User: The target is an ester cyclase from Actinomycetes.
Target sequence: MAELSDEGSKLVRTYYEQFLTAPGDLRIADEILAPDVVFDNPISPDGIHGLPAYKEFALRWYGGFPDRVFTIDELLEQEDKVAASFTITGTHRGVFMGAAPTGERITVRGMNIFRIEEGRIKEVHAFFDPRQLLGPLGLGA
Starting antibody Fv, numbered sequentially along each chain: VH: QVQLQQSGDDLVKPGASVKLSCKASGYTFTDSSIDWIKQRPGQGLEWIGRIHLIFNEIYYNEIFKGKATLTVDISSSTAYIQLSSLSSEDSAVYFCARFSLDLIALDYWGQGTSVTVSS VL: DIQMTQSPASLSASVGETVTITCRTSGDIFNFLAWYQQKQGKSPQLLVYNANKLADGVPSRFSGSGSVTQYTLKISSLQPEDFGNYYCQHIVYSTATFGGGTKVEIK

Here is the predicted structure of the unmutated complex.
Amino acid sequence: MAELSDEGSKLVRTYYEQFLTAPGDLRIADEILAPDVVFDNPISPDGIHGLPAYKEFALRWYGGFPDRVFTIDELLEQEDKVAASFTITGTHRGVFMGAAPTGERITVRGMNIFRIEEGRIKEVHAFFDPRQLLGPLGLGA
Amino acid sequence: QVQLQQSGDDLVKPGASVKLSCKASGYTFTDSSIDWIKQRPGQGLEWIGRIHLIFNEIYYNEIFKGKATLTVDISSSTAYIQLSSLSSEDSAVYFCARFSLDLIALDYWGQGTSVTVSS
Amino acid sequence: DIQMTQSPASLSASVGETVTITCRTSGDIFNFLAWYQQKQGKSPQLLVYNANKLADGVPSRFSGSGSVTQYTLKISSLQPEDFGNYYCQHIVYSTATFGGGTKVEIK
Repeated sequence: MAELSDEGSKLVRTYYEQFLTAPGDLRIADEILAPDVVFDNPISPDGIHGLPAYKEFALRWYGGFPDRVFTIDELLEQEDKVAASFTITGTHRGVFMGAAPTGERITVRGMNIFRIEEGRIKEVHAFFDPRQLLGPLGLGA
Repeated sequence: QVQLQQSGDDLVKPGASVKLSCKASGYTFTDSSIDWIKQRPGQGLEWIGRIHLIFNEIYYNEIFKGKATLTVDISSSTAYIQLSSLSSEDSAVYFCARFSLDLIALDYWGQGTSVTVSS
Repeated sequence: DIQMTQSPASLSASVGETVTITCRTSGDIFNFLAWYQQKQGKSPQLLVYNANKLADGVPSRFSGSGSVTQYTLKISSLQPEDFGNYYCQHIVYSTATFGGGTKVEIK
């Protein structure tokens, strides 16, 4: 049985529970993300690079889905990596990716793989079906 | 120190256009956003719009679409608002303000520019 | 589209009194609300962000509270320098909306 560090798991729980889930706090990013963090995800094809961009990305979610909840379904840590499966729920109550608020509920299931470096999240690799997010909003049709 | 220095007051004729500037210093200009706010004499504050520099997105209050155009010059760390087809209703003080991501609020304001539209 | 109703439109109070300004919203704004002070002939200054968090350098006699559709700015022990106009603001990534303002006059 490999020994588990709790430090990566604690960073990732903070990421979902304090940074992303409502109400959210963008200053948490300064504590848990590396200054040169890289985030790839299905709805940002060029990726998100660095803290200011990551905070603006998160702020779009704060505005679009002010009641959002990011739930960790499974969490696995080994060495410098954490894998987390998640479920996102929320109501579309603000402009998001150019869509005016629809009032529709979203449920998005997916996974992130995090790489931890020097006590901070350095890389985030997101895997989810973007139709689960964009479909209810009327995007992508 | 964060500072937003706005251009000088302007007296303009009806039907003309004016372009106001807001020069930022004391922070990384491209890591933030700029809002513009109108205040007519003796009246309250009215949000005009925002330009987000990281993702190059501009949002307008609907009543200012067609009236106001927001732009930036990154090399000079300067934001601009152009007001078109001026009428007496456009006589106001115009403020720029920095939108703080961390606070989700307007944390630093320029000194304001007074525009007076007269015949 | 969130509509902001700020009350009262004006008030007069003596130095040392406690005053309260209310901002009501047409829908839940999830504490995305700021308060600003504007003294005569000056630019607005941030007082409160996230409904209840005091901006740096703001005296502790100012406090924000509320949730959902009703938010309050309280000024305890009013001082002569607190004379001016106060504005609430709903503010998110894509939009912002100011309340109508409250003029505070010191007796």

Model: Nothing here has been measured; the structures and all effects on binding are model predictions.

User: Light-chain Y93, in CDR-L3, hydrogen-bonds to target E56 and packs against E56, L59 and R60, while light-chain A96 has no steady contact. What's Y93F/A96G likely to do to binding?

Model: Likely enhance it, so this becomes the incumbent. F93 gives up E56 but keeps L59 and R60, and G96 stays clear. Heavy-chain I104 gains target L26, and light-chain V92 gains G63. The hydroxyl seems dispensable, though neither mutation can be credited alone.

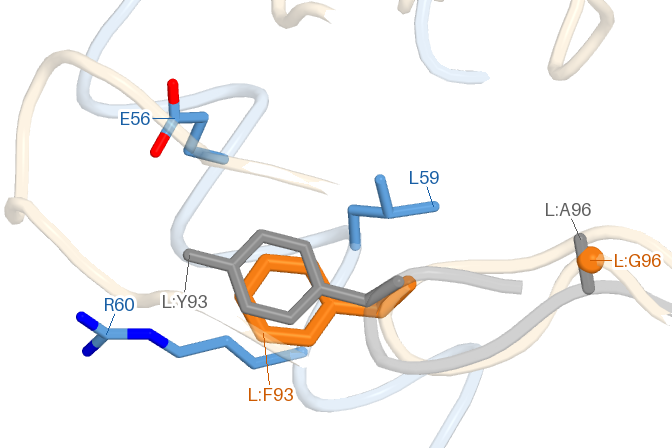
Light-chain Y93F/A96G near target E56, L59 and R60, with old side chains gray, new ones orange and target residues blue. The close-ups each come from a single predicted structure, whose polar contacts are dashed; the description keeps to bonds found in a majority of the models.

User: Heavy-chain T30 grazes target P52, and heavy-chain Y59 rests on V95. Does T30F/Y59Q show enhanced predicted affinity over the incumbent?

Model: No, diminished. Neither replacement holds a contact, and light-chain F93 shifts from target L59 and R60 toward G63 and P66. Glutamine may cover valine less well than a ring does.

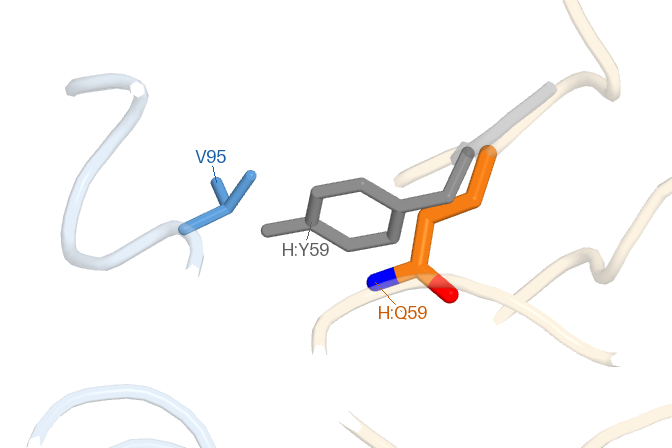
Heavy-chain Y59Q beside target V95.

User: In CDR-H2, heavy-chain H52 lies against target E56, and I58 makes no lasting contact. What happens to affinity with H52N/I58T?

Model: Predicted affinity rises, and both mutations are kept. N52 hydrogen-bonds to E56, while T58 stays off the target. Heavy-chain Y59 also gains a hydrogen bond to target R60, and heavy-chain L101 reaches L26. An amide donor plausibly suits the carboxylate.

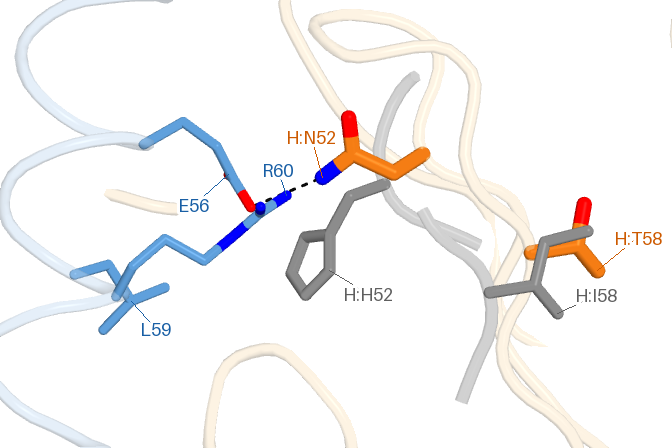
Heavy-chain H52N/I58T with target E56, L59 and R60.

User: Heavy-chain N52 now bonds to target E56, and light-chain V92 brushes L59 and G63. Is N52H/V92G expected to enhance or reduce affinity?

Model: Expected to reduce it. Histidine merely packs against E56, G92 loses contact, and the heavy-chain Y59 bond to target R60 disappears. Heavy-chain E57 also sits close to E56, so like-charge repulsion may add to the lost hydrogen bonds.

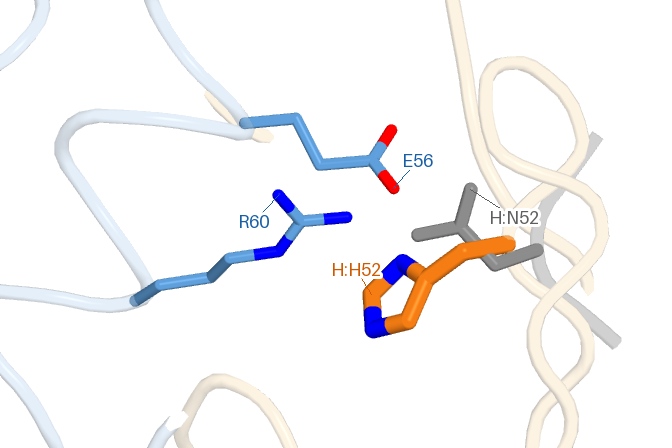
Heavy-chain N52H with target E56 and R60.

User: Heavy-chain F99, in CDR-H3, packs against target L59, and light-chain framework residue Y49 hydrogen-bonds to R27. Would F99I/Y49H be a stronger or weaker candidate?

Model: Much weaker, the model suggests. I99 misses L59, and H49 only skims R27. Both side chains are probably too short, though their separate costs are unknown.

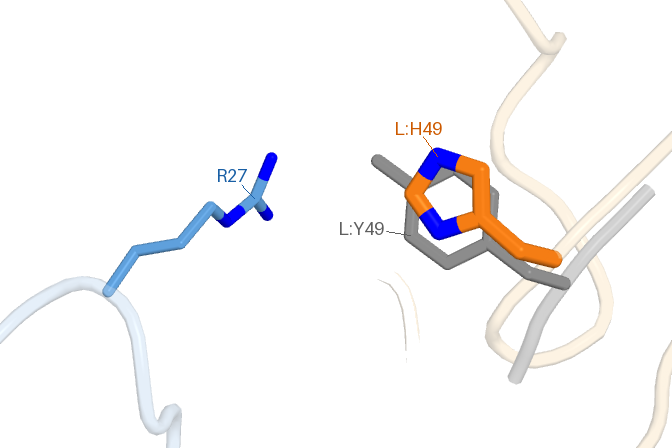
Light-chain Y49H beside target R27.

User: Heavy-chain S32, in CDR-H1, has no stable contact, and light-chain S94 just reaches target V95. What's S32Y/S94D likely to do?

Model: Likely nothing, so the incumbent stays. Y32 finds no partner, and D94 also just reaches V95. These peripheral positions appear tolerant.

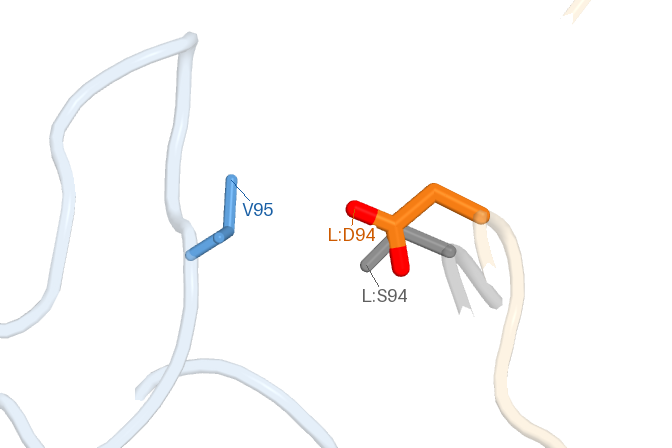
Light-chain S94D beside target V95.

User: Light-chain V92 brushes target L59 and G63, while light-chain F93 covers L59, R60 and V95. Does V92G/F93Y show enhanced predicted affinity?

Model: No, comparable, and it isn't kept. G92 loses contact, while Y93 retains all three partners and hydrogen-bonds to the V95 backbone. Either ring seems workable. Since V92G is tolerated here, N52H looks the likelier cause of the earlier decline.

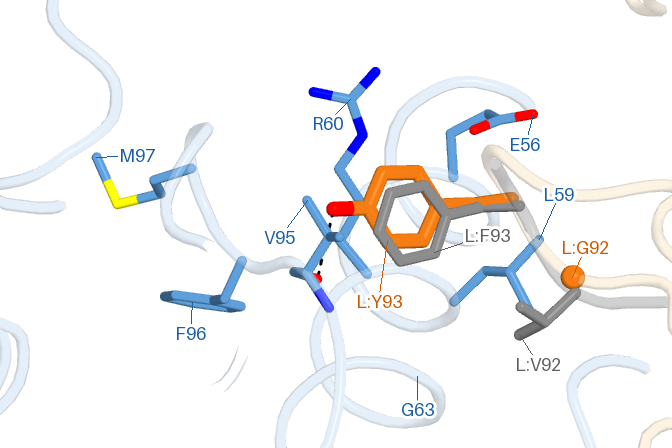
Light-chain V92G/F93Y with target residues including L59, R60, G63 and V95.

User: Heavy-chain I54 sits on target P52, A53 and E56, and light-chain F32, in CDR-L1, on Y62 and G63. What happens to affinity with I54Q/F32D?

Model: Predicted affinity falls sharply. Q54 keeps A53 and E56 but loses P52, and D32 holds no contact. Polar side chains probably suit these largely nonpolar patches poorly.

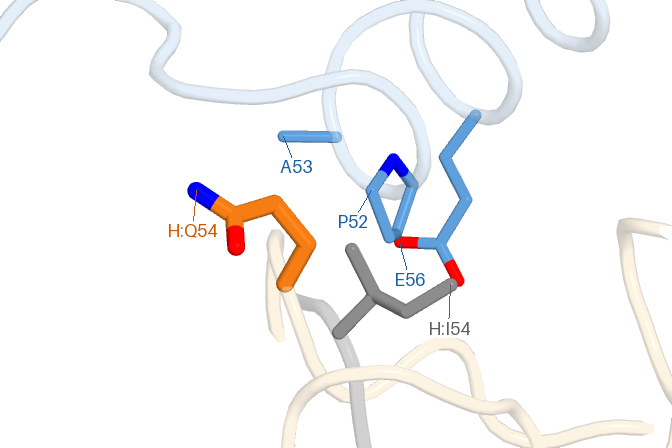
Heavy-chain I54Q with target P52, A53 and E56.

User: In CDR-H3, heavy-chain D102 forms a salt bridge with target K55, touches R27 and lies near the like-charged D30. Heavy-chain I104 packs against target L26 and L59. Is D102W/I104E expected to be enhancing or reducing?

Model: Expected to be strongly reducing. The model cannot place this design reliably, so its contacts are unknown. Removing a salt bridge and putting a charge against leucines could both be costly.

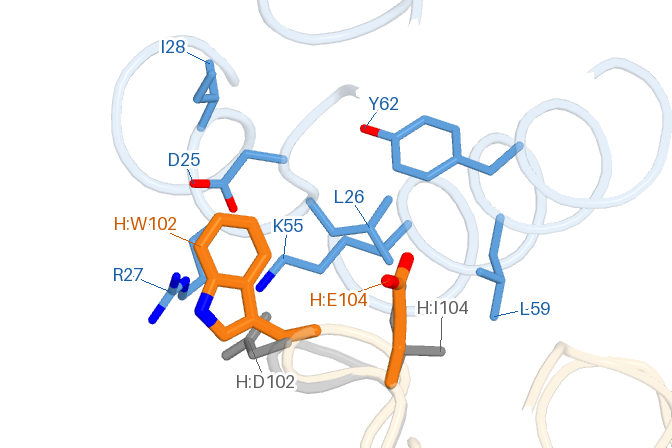
Heavy-chain D102W/I104E laid onto the incumbent's pose, near target L26, R27, K55 and L59.

User: Heavy-chain I54 meets target P52, A53 and E56, and heavy-chain F55 spans I48, A53, E56, F57 and R60. Would I54V/F55L be stronger or weaker?

Model: Neither; it is predicted to be equivalent, leaving the incumbent in place. V54 keeps the same partners, while L55 retains only E56 and R60. Smaller hydrophobic residues seem acceptable here, despite the reduced coverage.

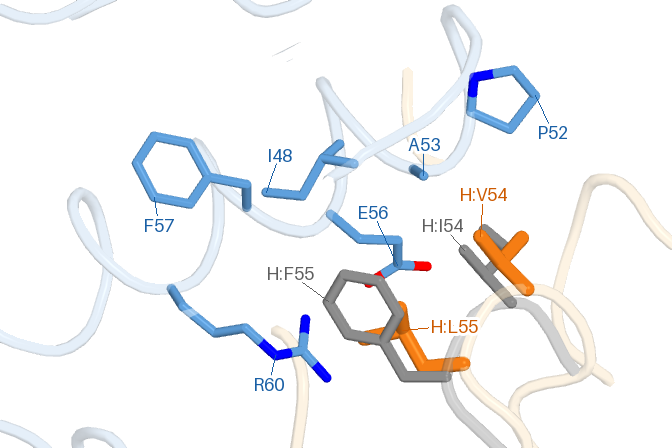
Heavy-chain I54V/F55L with target I48, P52, A53, E56, F57 and R60.

User: What's heavy-chain N52S/F55L likely to do, given N52's bond to target E56 and F55's broad packing from I48 to R60?

Model: Likely diminish binding greatly. S52 still hydrogen-bonds to E56, and L55 touches A53, E56 and R60, adding a backbone hydrogen bond to E56. Heavy-chain Y59 loses its bond to R60. F55L was tolerated alongside I54V, so suspicion falls on serine or the combination, but the contacts don't explain so large a drop.

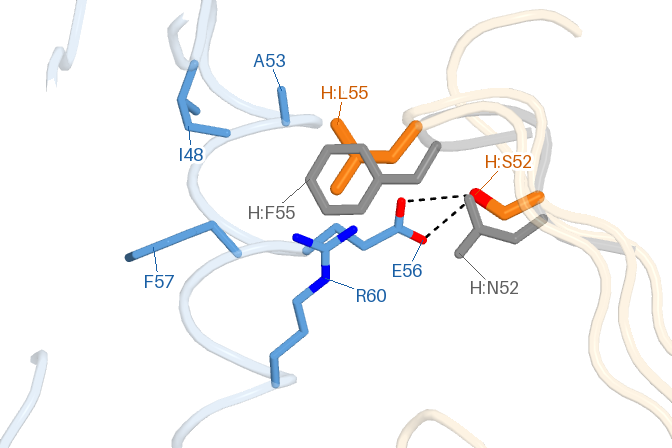
Heavy-chain N52S/F55L with target I48, A53, E56, F57 and R60.

User: Heavy-chain F99 rests on target L59, and light-chain F32 on Y62 and G63. Does F99Q/F32L show enhanced predicted affinity?

Model: No, greatly diminished, with no dependable placement of the antibody. Every design replacing either phenylalanine has fared poorly, suggesting that flat rings suit this helical surface, although neither was mutated alone.

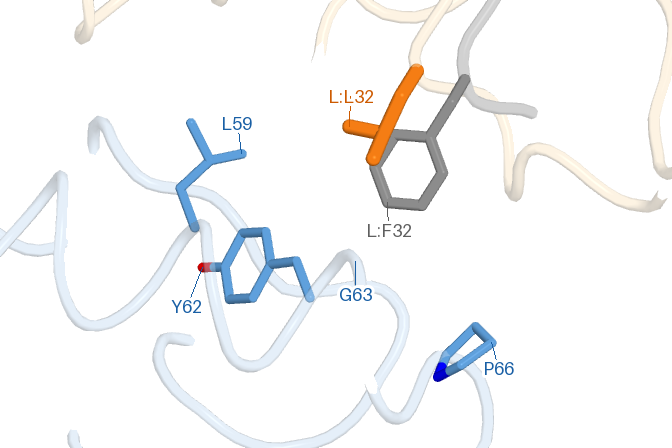
Light-chain F32L with target L59, Y62, G63 and P66.

User: Light-chain A51, in CDR-L2, has no steady contact, and light-chain S94 grazes target V95. What happens to affinity with A51V/S94D?

Model: Predicted affinity rises, making this the incumbent. V51 stays off the target, and D94 still grazes V95. Heavy-chain L101 gains target L59, while heavy-chain Y59 loses its R60 bond. S94D brought no gain alongside heavy-chain S32Y, hinting at an indirect effect of A51V, but the contacts offer no clear explanation.

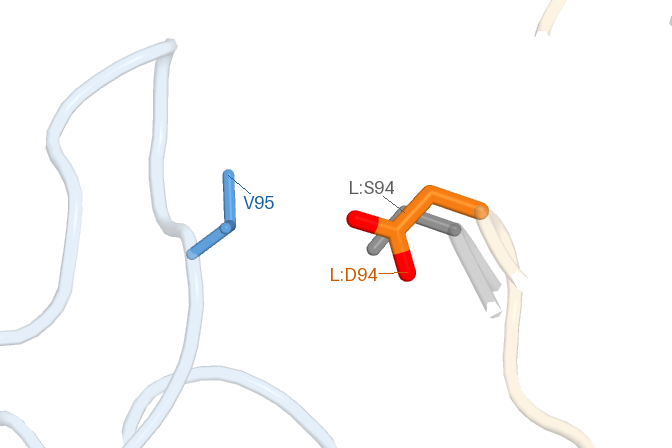
Light-chain S94D next to target V95.

User: Heavy-chain L101 nestles against target L26, K55, E56 and L59, and light-chain F93 against L59, R60 and V95. Is L101F/F93W expected to be enhancing or reducing?

Model: Expected to be strongly reducing. F101 loses L26 and K55, while W93 keeps its partners. The larger side chains may fit poorly around L59, though either could be responsible.

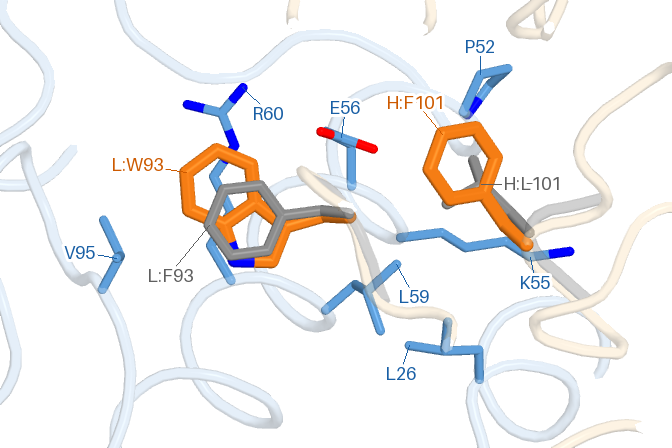
Heavy-chain L101F/light-chain F93W with target residues including L26, K55, L59 and V95.

User: Which design is best overall, and what does this target want?

Model: The best carries heavy-chain H52N/I58T and light-chain A51V/Y93F/S94D/A96G. It is predicted to bind far better than the start, with a confidently modelled interface.
Final sequence: VH: QVQLQQSGDDLVKPGASVKLSCKASGYTFTDSSIDWIKQRPGQGLEWIGRINLIFNETYYNEIFKGKATLTVDISSSTAYIQLSSLSSEDSAVYFCARFSLDLIALDYWGQGTSVTVSS VL: DIQMTQSPASLSASVGETVTITCRTSGDIFNFLAWYQQKQGKSPQLLVYNVNKLADGVPSRFSGSGSVTQYTLKISSLQPEDFGNYYCQHIVFDTGTFGGGTKVEIK

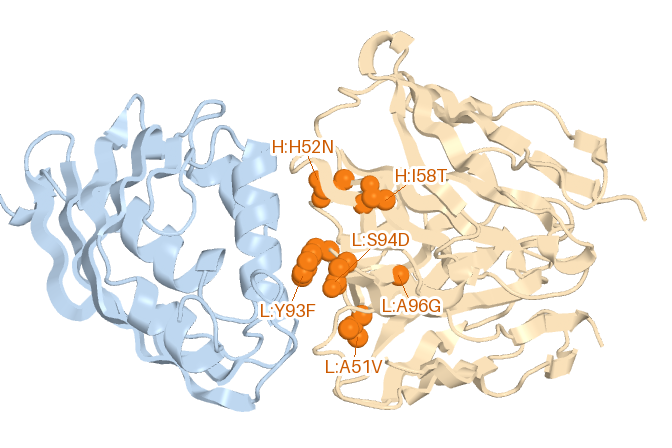
The final complex, with the target pale blue, the binder pale orange and mutated side chains as orange spheres.

The predictions favor hydrophobic cover around target L59, supplied by heavy-chain F99, L101 and I104 and by phenylalanine or tyrosine at light-chain 93. Light-chain F32 covers target Y62 and G63, and heavy-chain 54 and 55 suit nonpolar side chains, even somewhat smaller ones.

The target's charged residues take polar partners: heavy-chain N52 for E56, heavy-chain D102 for K55, heavy-chain E57 for R60, and light-chain Y49 for R27.

Since mutations came in pairs, individual preferences remain inferences. The predictions discourage placing charge on the nonpolar patches, removing the rings at heavy-chain 99 and light-chain 32, replacing heavy-chain N52 with histidine or serine, and enlarging heavy-chain 101 and light-chain 93 together.